# Editing a minibinder against a heterokaryon incompatibility protein

The target is a heterokaryon incompatibility domain-containing protein from leotiomyceta.

Target sequence (possibly a single domain): MRLLQHLPNGSFKLISFADDAVPPYAILSHTWIDGEEVMYNELVAGIRMDKAGYEKIGFCAERAALDVLEYFWVDTCCIDKSDGQELITAINSMFRWYQRANTCYVYLSDVSVPDNVVDAQAFR

Starting binder: RKIHITILDEDGEEYRYRLDDDDGLPDAEIHERAFNVLQEAALEVVQQTPDLEKKSRLFKQLKSVFKKIMTSEDVNIHFDLKTGTITVN

Computed backbone of the complex, before any changes:
Amino acid sequence: MRLLQHLPNGSFKLISFADDAVPPYAILSHTWIDGEEVMYNELVAGIRMDKAGYEKIGFCAERAALDVLEYFWVDTCCIDKSDGQELITAINSMFRWYQRANTCYVYLSDVSVPDNVVDAQAFR
Amino acid sequence: RKIHITILDEDGEEYRYRLDDDDGLPDAEIHERAFNVLQEAALEVVQQTPDLEKKSRLFKQLKSVFKKIMTSEDVNIHFDLKTGTITVN
């Protein structure tokens, strides 16, 4: 499972974890906006920070920090969707990734205003 | 909480799943059973196609459906395996 970490310099790092070594993390639930989501390769290259989806990543990082969670998951960045095997793995694993998360943040199309945090224990 | 799932297979046969809390099941178990049905059906579609765009659309639909299941009291899901289309009410 690949997770995002918010670095002290304000950038993000992608880190892969073995299934038995996954740290506590938050997961972002959001609706994609065509052409405005920051994708895996764009995040790795440090480009396209002008996209609206970059604000979603920042929102998730801010909420995770308030909950004392170092790691978080955003599907557009954490899955290389150009890789058919990663898509198959994500389809097989999506429920487990949501169930394992400490909390889930819901990002609606209304940018900038987070909804109520869903209790992570309800997902466990 | 009531989750109804209809799977329409490639031959036009319907398979219906009724998952609700009337049986005393906790929400976590109802969600797990619903996700397992949808995930298993999605794998059948994904394994039949090399098309990355179709796989990506199915992943996006599954994500939307999982969010709906987690946030709604009652949900009706229709999954057409021939088209790879999921509809949620």

All structures and binding effects described here are inferred by computation, not observed in experiments.

## Design 1

Binder V46 rests on target I88, while binder K67 only grazes target S29, T31 and V106 to L108. What do V46T and K67H do?

Prediction: The result is a better predicted binder and becomes the incumbent, the design on which further edits are made. T46 meets target I91, and H67 hydrogen-bonds to target S29, T31 and the H30 backbone. These bonds may anchor the binder's second helix, though neither edit is tested alone.

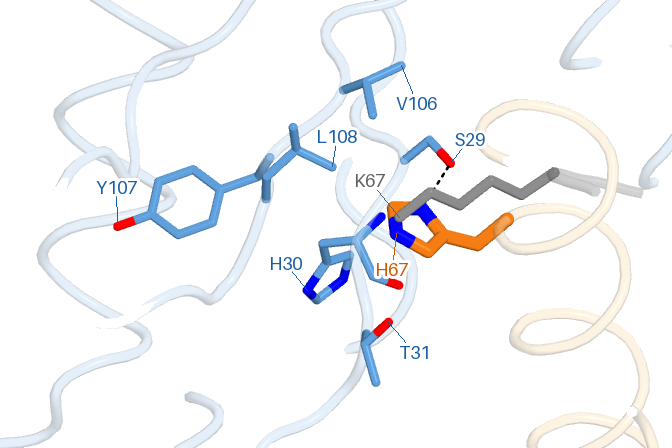
K67H near target S29, H30 and T31, with the old side chain gray, the new one orange and target residues blue. The close-ups each come from a single predicted structure, whose polar contacts are dashed; the text counts only contacts that most of the models share.

## Design 2

Binder F35 lies against target F95 and F123, and S56 brushes target K81 and L87. How do F35H and S56I fare?

Prediction: Predicted binding is about the same, and the incumbent stays. H35 keeps target F95 but loses F123, while I56 settles against target L87, so loss and gain may cancel.

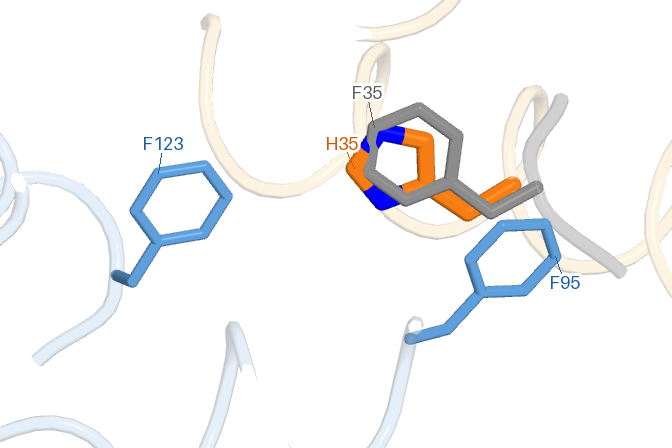
F35H beside target F95 and F123.

## Design 3

In the binder's second helix, L58 and L62 both contact target I91. What follows from L58I and L62P?

Prediction: This is a far poorer predicted binder, and it cannot be placed reliably on the target. Proline lacks a backbone amide hydrogen and probably disrupts the helix.

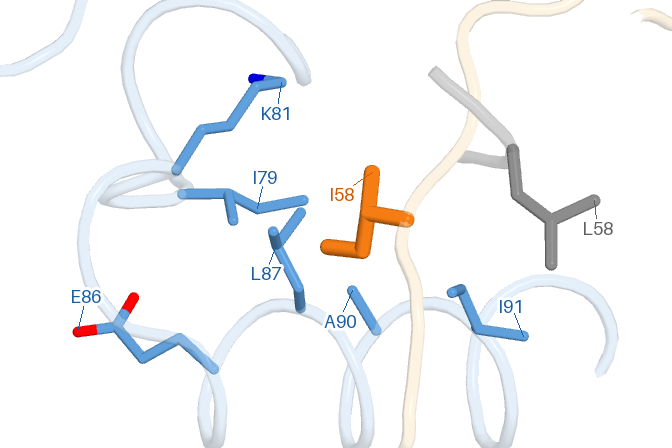
L58I, laid onto the earlier design's pose, near target L87, A90 and I91.

## Design 4

Binder F59 nestles among target D75, I79, K81, L87, A90, I91 and M94, while T71 skims target V106 and L108. What about F59E with T71L?

Prediction: The pair makes a poorer predicted binder. E59 forms a salt bridge with target K81, and L71 leans on target V106 and L108. Putting a carboxylate in a largely hydrophobic pocket, near the like charge of target D75, probably outweighs both gains.

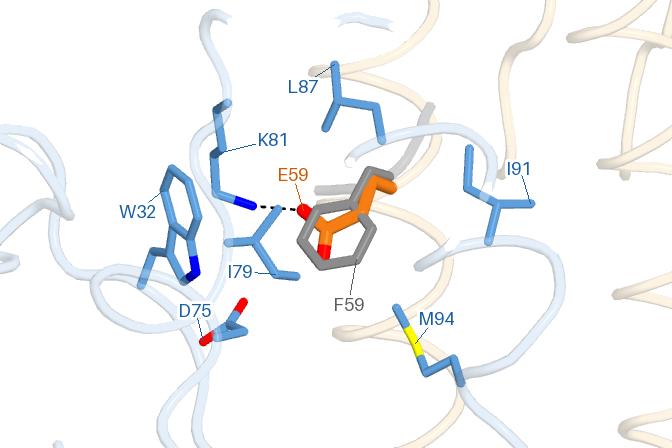
F59E among target D75, K81, L87, I91 and M94.

## Design 5

Binder H31 grazes target F95 and A122, and K55 contacts target I88. Binder K63 touches target W32, D75 and M94 and hydrogen-bonds to the H30 backbone. What do H31K, K55L and K63R bring?

Prediction: A far better predicted binder emerges as the new incumbent. K31 makes no lasting contact, but L55 spreads over target G84, L87, I88 and I91. R63 keeps the backbone bond and adds a hydrogen bond to target H30 and a salt bridge with D75. Leucine plausibly suits the nonpolar patch and arginine the polar loop residues, but their shares cannot be separated.

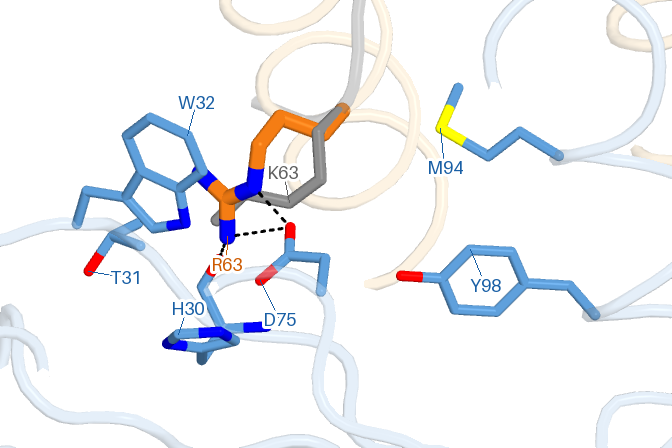
K63R beside target H30, W32 and D75.

## Design 6

Binder K60 lies on target W32 and forms a salt bridge with D34, while F66 contacts target S29, F95 and Y98. What happens with K60Q and F66K?

Prediction: The design is a far poorer predicted binder. It sits differently, with Q60 hydrogen-bonding to target S29, Y98 and the H30 backbone, and K66 against target Q99. Losing the salt bridge and aromatic packing may unseat it.

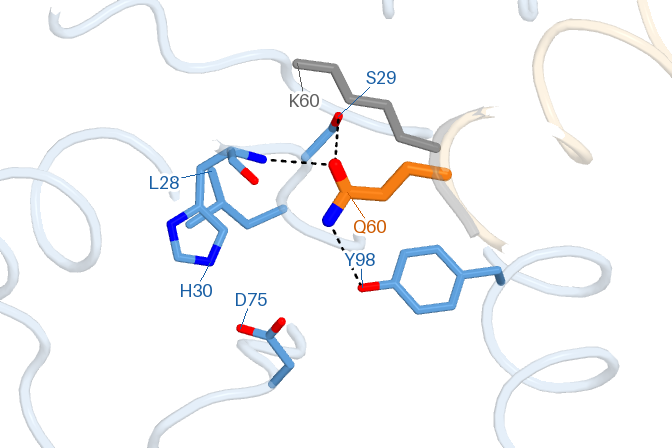
K60Q near target S29, H30 and Y98, with the old binder laid onto the new pose.

## Design 7

Binder L55 covers the target patch around I88, F59 fills its pocket, and L62 lightly touches target I91, M94 and F95. How do L55I, F59I and L62A fare?

Prediction: Together they give a far poorer predicted binder. A62 meets target M94 and F95, but I55 loses target G84 and I88, and I59 retains only target L87, I91 and M94. Thinner packing along the second helix is the likely cause.

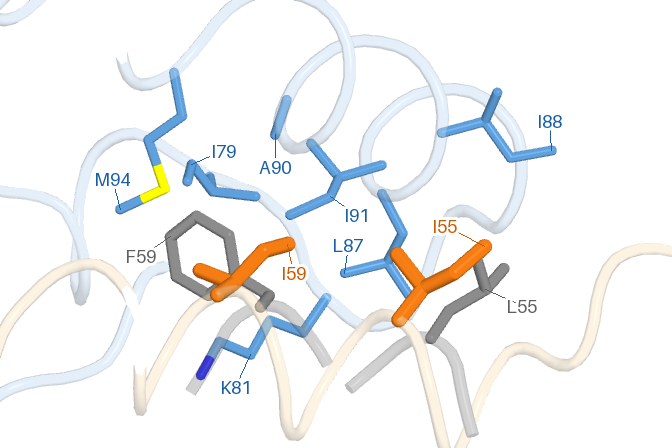
F59I and L55I near target L87, I88, I91 and M94.

## Design 8

Binder F35 and F66 flank target F95, also reaching F123 and Y98 respectively. What comes of F35P and F66T?

Prediction: A far poorer predicted binder results, in an altered pose. P35 scarcely reaches target F95, and T66 lies by target Q99. Removing both rings probably undoes the aromatic cluster, and proline may distort the first helix.

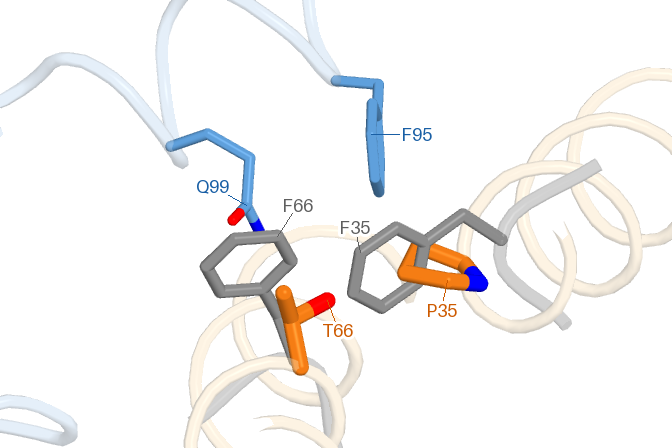
F66T and F35P near target F95 and Q99, with the old binder laid onto the new pose.

## Design 9

Binder L58 touches target I91, and F66 touches target S29, F95 and Y98. What is the effect of L58F and F66W?

Prediction: This design is a poorer predicted binder. F58 keeps target I91, and W66 meets target M94, F95, Y98 and F123. Binder Q39, however, loses its bond to the target N92 backbone and F59 leaves target A90, suggesting that the added bulk displaces other residues.

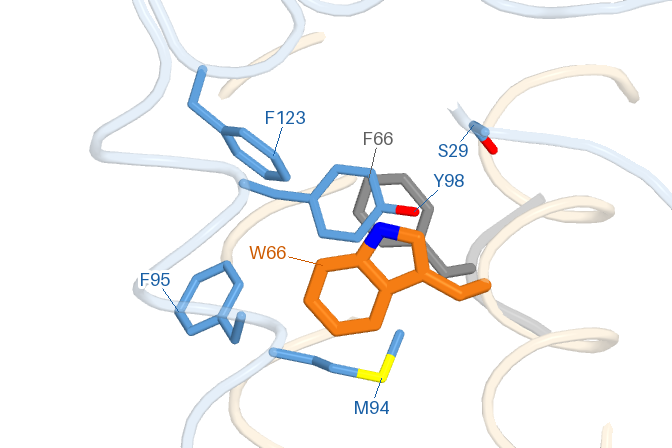
F66W among target M94, F95, Y98 and F123.

## Design 10

Binder K31 has no consistent partner, and M70 rests on target F123. What do K31R and M70R do?

Prediction: They yield a far poorer predicted binder with a changed pose. R31 remains unengaged, and R70 merely brushes target Q99. A charge at binder position 70 probably suits the nonpolar surface badly.

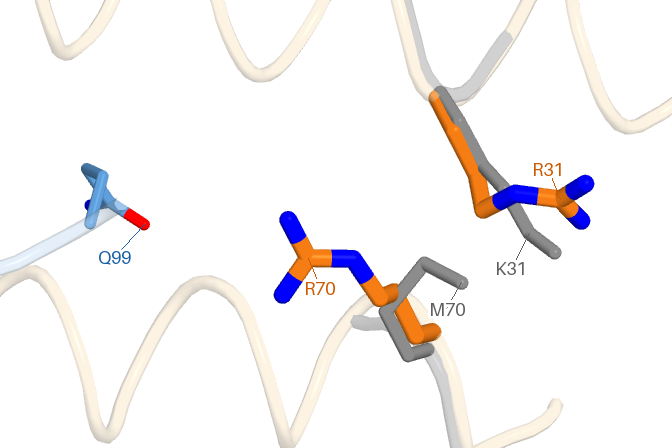
M70R and K31R with target Q99, the old binder laid onto the new pose.

## Design 11

Binder Q39 hydrogen-bonds to the target backbone at I91 and N92, and F66 contacts target S29, F95 and Y98. How do Q39E and F66M compare?

Prediction: The design is a comparable predicted binder, and the incumbent stands. E39 touches target F95 without the backbone bonds, while M66 lies against target M94, F95 and Y98. New contacts, including a hydrogen bond from binder H67 to target T31, may compensate.

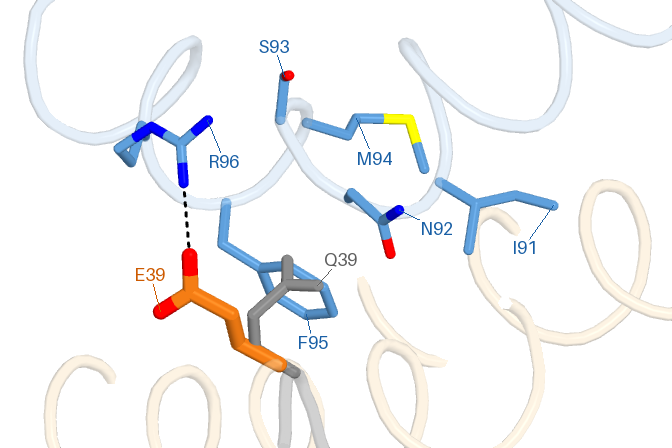
Q39E beside target I91, N92 and F95.

## Design 12

Binder A28 sits against target R124, and L58 against target I91. What changes with A28F and L58V?

Prediction: It is neither a better nor a poorer predicted binder, so the edits are dropped. F28 meets target A122 instead, and V58 keeps target I91. Both positions seem to allow some variation.

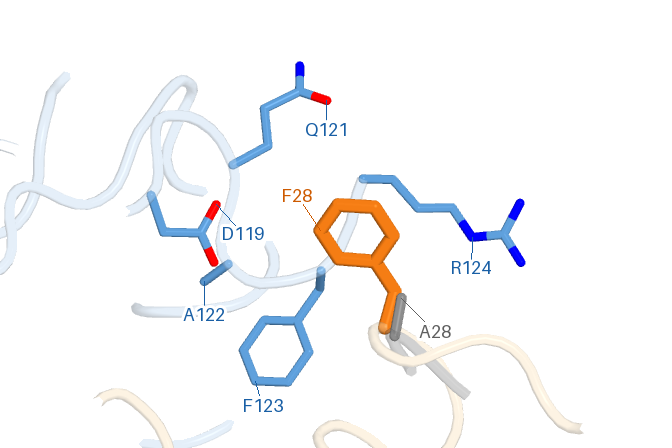
A28F near target A122, F123 and R124.

## Design 13

Binder N36 makes no regular contact, L58 touches target I91, and R63 engages target H30, W32 and D75. What follows from N36R, L58Y and R63E?

Prediction: The outcome is a far poorer predicted binder. R36 finds no partner, and Y58 stays on target I91. E63 hydrogen-bonds to target Y98 but loses the H30 bonds and faces D75 with a like charge, the likeliest source of harm.

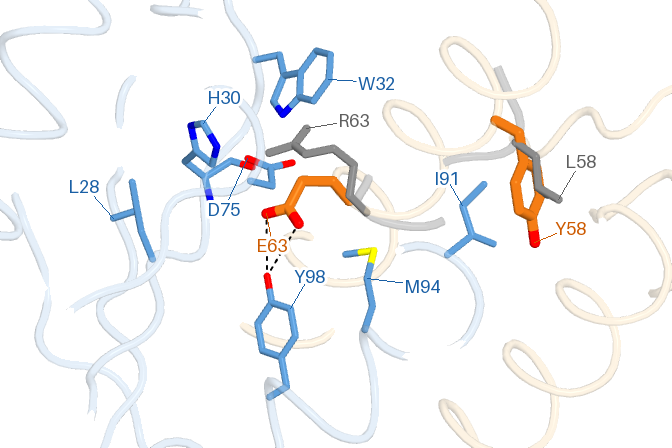
R63E and L58Y near target H30, D75, I91 and Y98.

## Design 14

Binder A42 skims target I91 and N92, while T46 touches the former and hydrogen-bonds to the latter. What about A42S with T46W?

Prediction: These edits produce a poorer predicted binder. S42 grazes target I91, and W46 turns to target I88, giving up the N92 bond. Binder Q39 also loses its backbone bond to target I91, so the large ring may nudge the first helix aside.

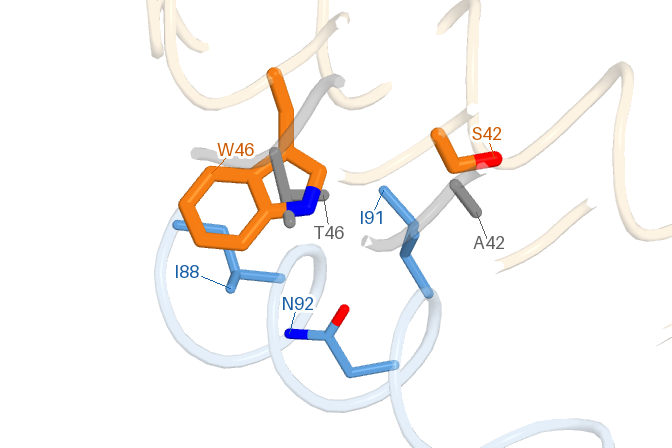
T46W and A42S beside target I88, I91 and N92.

## Design 15

Binder E32 only just reaches target Q99, as L43 does target N92. What do E32N and L43M bring?

Prediction: The design is a better predicted binder and takes over as incumbent. N32 brushes target F95, F123 and R124, and M43 settles on target N92. Binder N36 now meets target F95, and Q39 adds bonds to the target M94 and F95 backbone. The edits together may seat the first helix more closely.

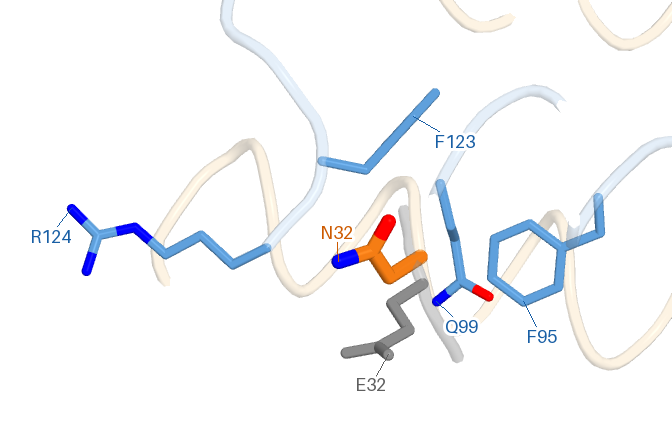
E32N near target F95, Q99, F123 and R124.

## Design 16

Binder L52 touches target S82, R63 bonds to target H30 and D75, and H67 to target S29, H30 and T31. How do L52S, R63L and H67Q fare?

Prediction: A poorer predicted binder results. S52 grazes target L87, L63 lies among target W32, D75, M94 and Y98, and Q67 rests on target H30. Packing apparently cannot replace the lost hydrogen bonds and salt bridge.

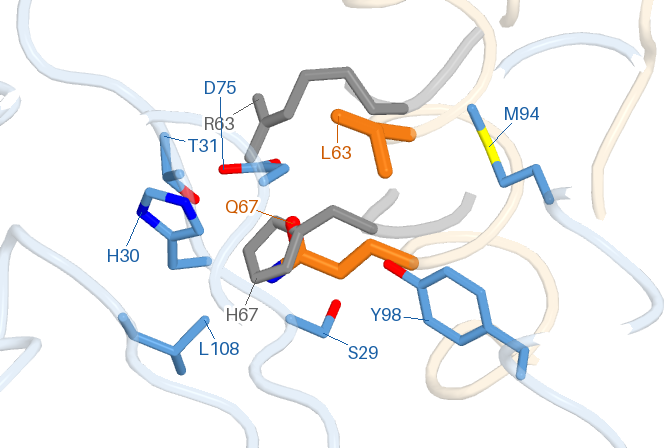
H67Q and R63L near target S29, H30, T31 and D75.

## Design 17

Binder L52 contacts target S82, and F59 spans the target pocket from W32 to M94. What happens with L52F and F59I?

Prediction: This is a poorer predicted binder. F52 adds target G84 and L87, but I59 loses target W32, D75, K81 and A90. Isoleucine, although hydrophobic, seems too small for the pocket.

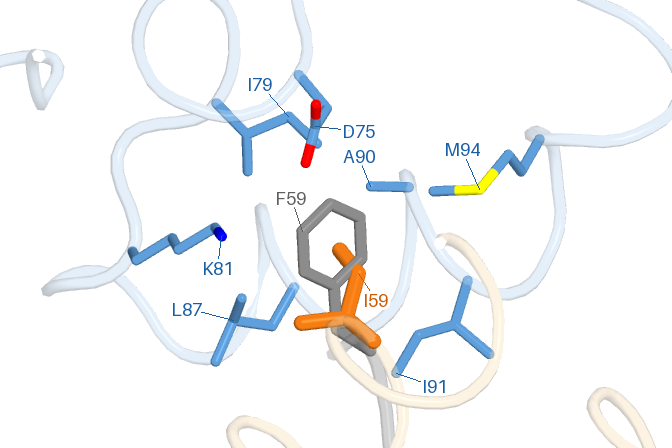
F59I among target I79, L87, I91 and M94.

## Design 18

Binder L55 covers target G84, L87 and I88, and F66 meets target M94, F95 and Y98. What is the effect of L55Y and F66Y?

Prediction: The tyrosines make a poorer predicted binder. Y55 trades target G84 for I91, and Y66 trades target M94 for S29 and C104. Contacts along the first helix are both gained and lost, leaving no clear explanation.

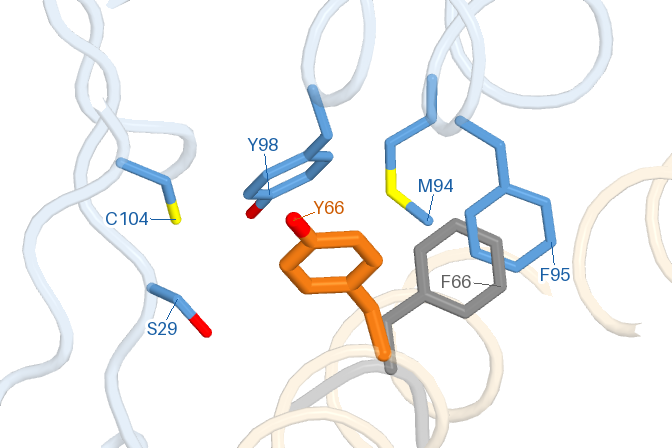
F66Y among target S29, F95, Y98 and C104.

## Design 19

Binder F35 lies on target F95 and F123, L52 touches target S82, and F59 occupies its pocket. What comes of F35E, L52N and F59G?

Prediction: They leave a far poorer predicted binder. E35 keeps target F95 and N52 hydrogen-bonds to the target S82 backbone, but G59 hardly reaches target I91 and M94. The emptied pocket probably costs most.

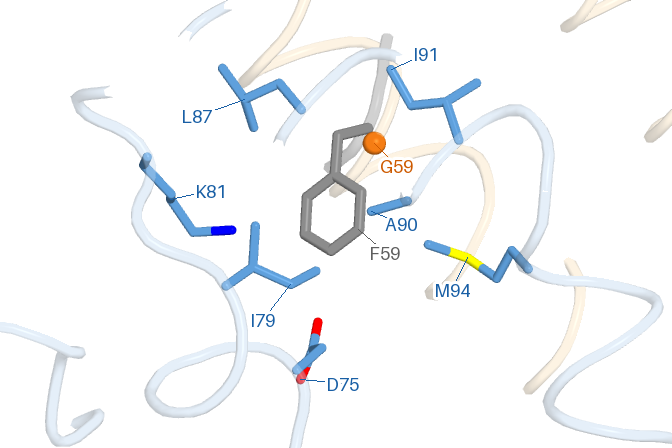
F59G among target I79, L87, I91 and M94.

## What the target wants

Design 15 is the best overall, a far better predicted binder than the start. It carries H31K, E32N, L43M, V46T, K55L, K63R and K67H.

Final binder: RKIHITILDEDGEEYRYRLDDDDGLPDAEIKNRAFNVLQEAAMEVTQQTPDLEKLSRLFKQLRSVFHKIMTSEDVNIHFDLKTGTITVN

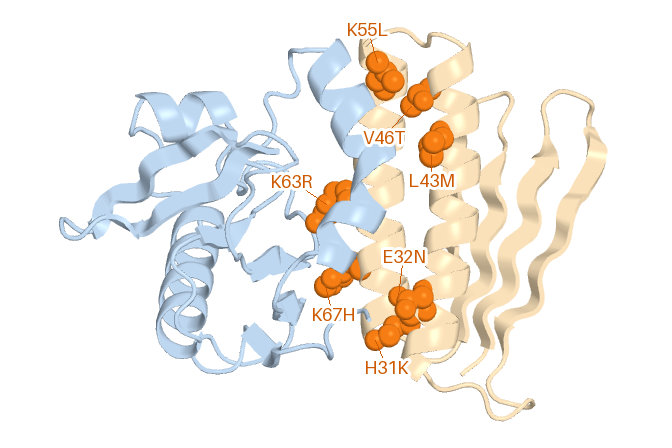
The final complex, with the target pale blue, the binder pale orange and side chains that differ from the start as orange spheres.

Because edits always come in groups, each position's role is an inference. On the binder's second helix, the predictions favor phenylalanine at 59 for the pocket around target L87, I91 and M94, leucine at 55 beside target I88, and nonpolar side chains at 66 and 70 near target F95, Y98 and F123. They also favor polar anchors: arginine at 63 for target D75 and H30, and histidine at 67 for target S29 to T31.

On the first helix, they favor a ring at 35 against target F95, with methionine at 43 and threonine at 46 by target N92. Glutamine at 39 bonds to the target backbone, though glutamate is tolerated alongside F66M.

The predictions argue against proline in either helix, a smaller residue at binder position 59, acidic side chains near target D75, positive charge at binder positions 66 or 70, and extra bulk at 46 or 66.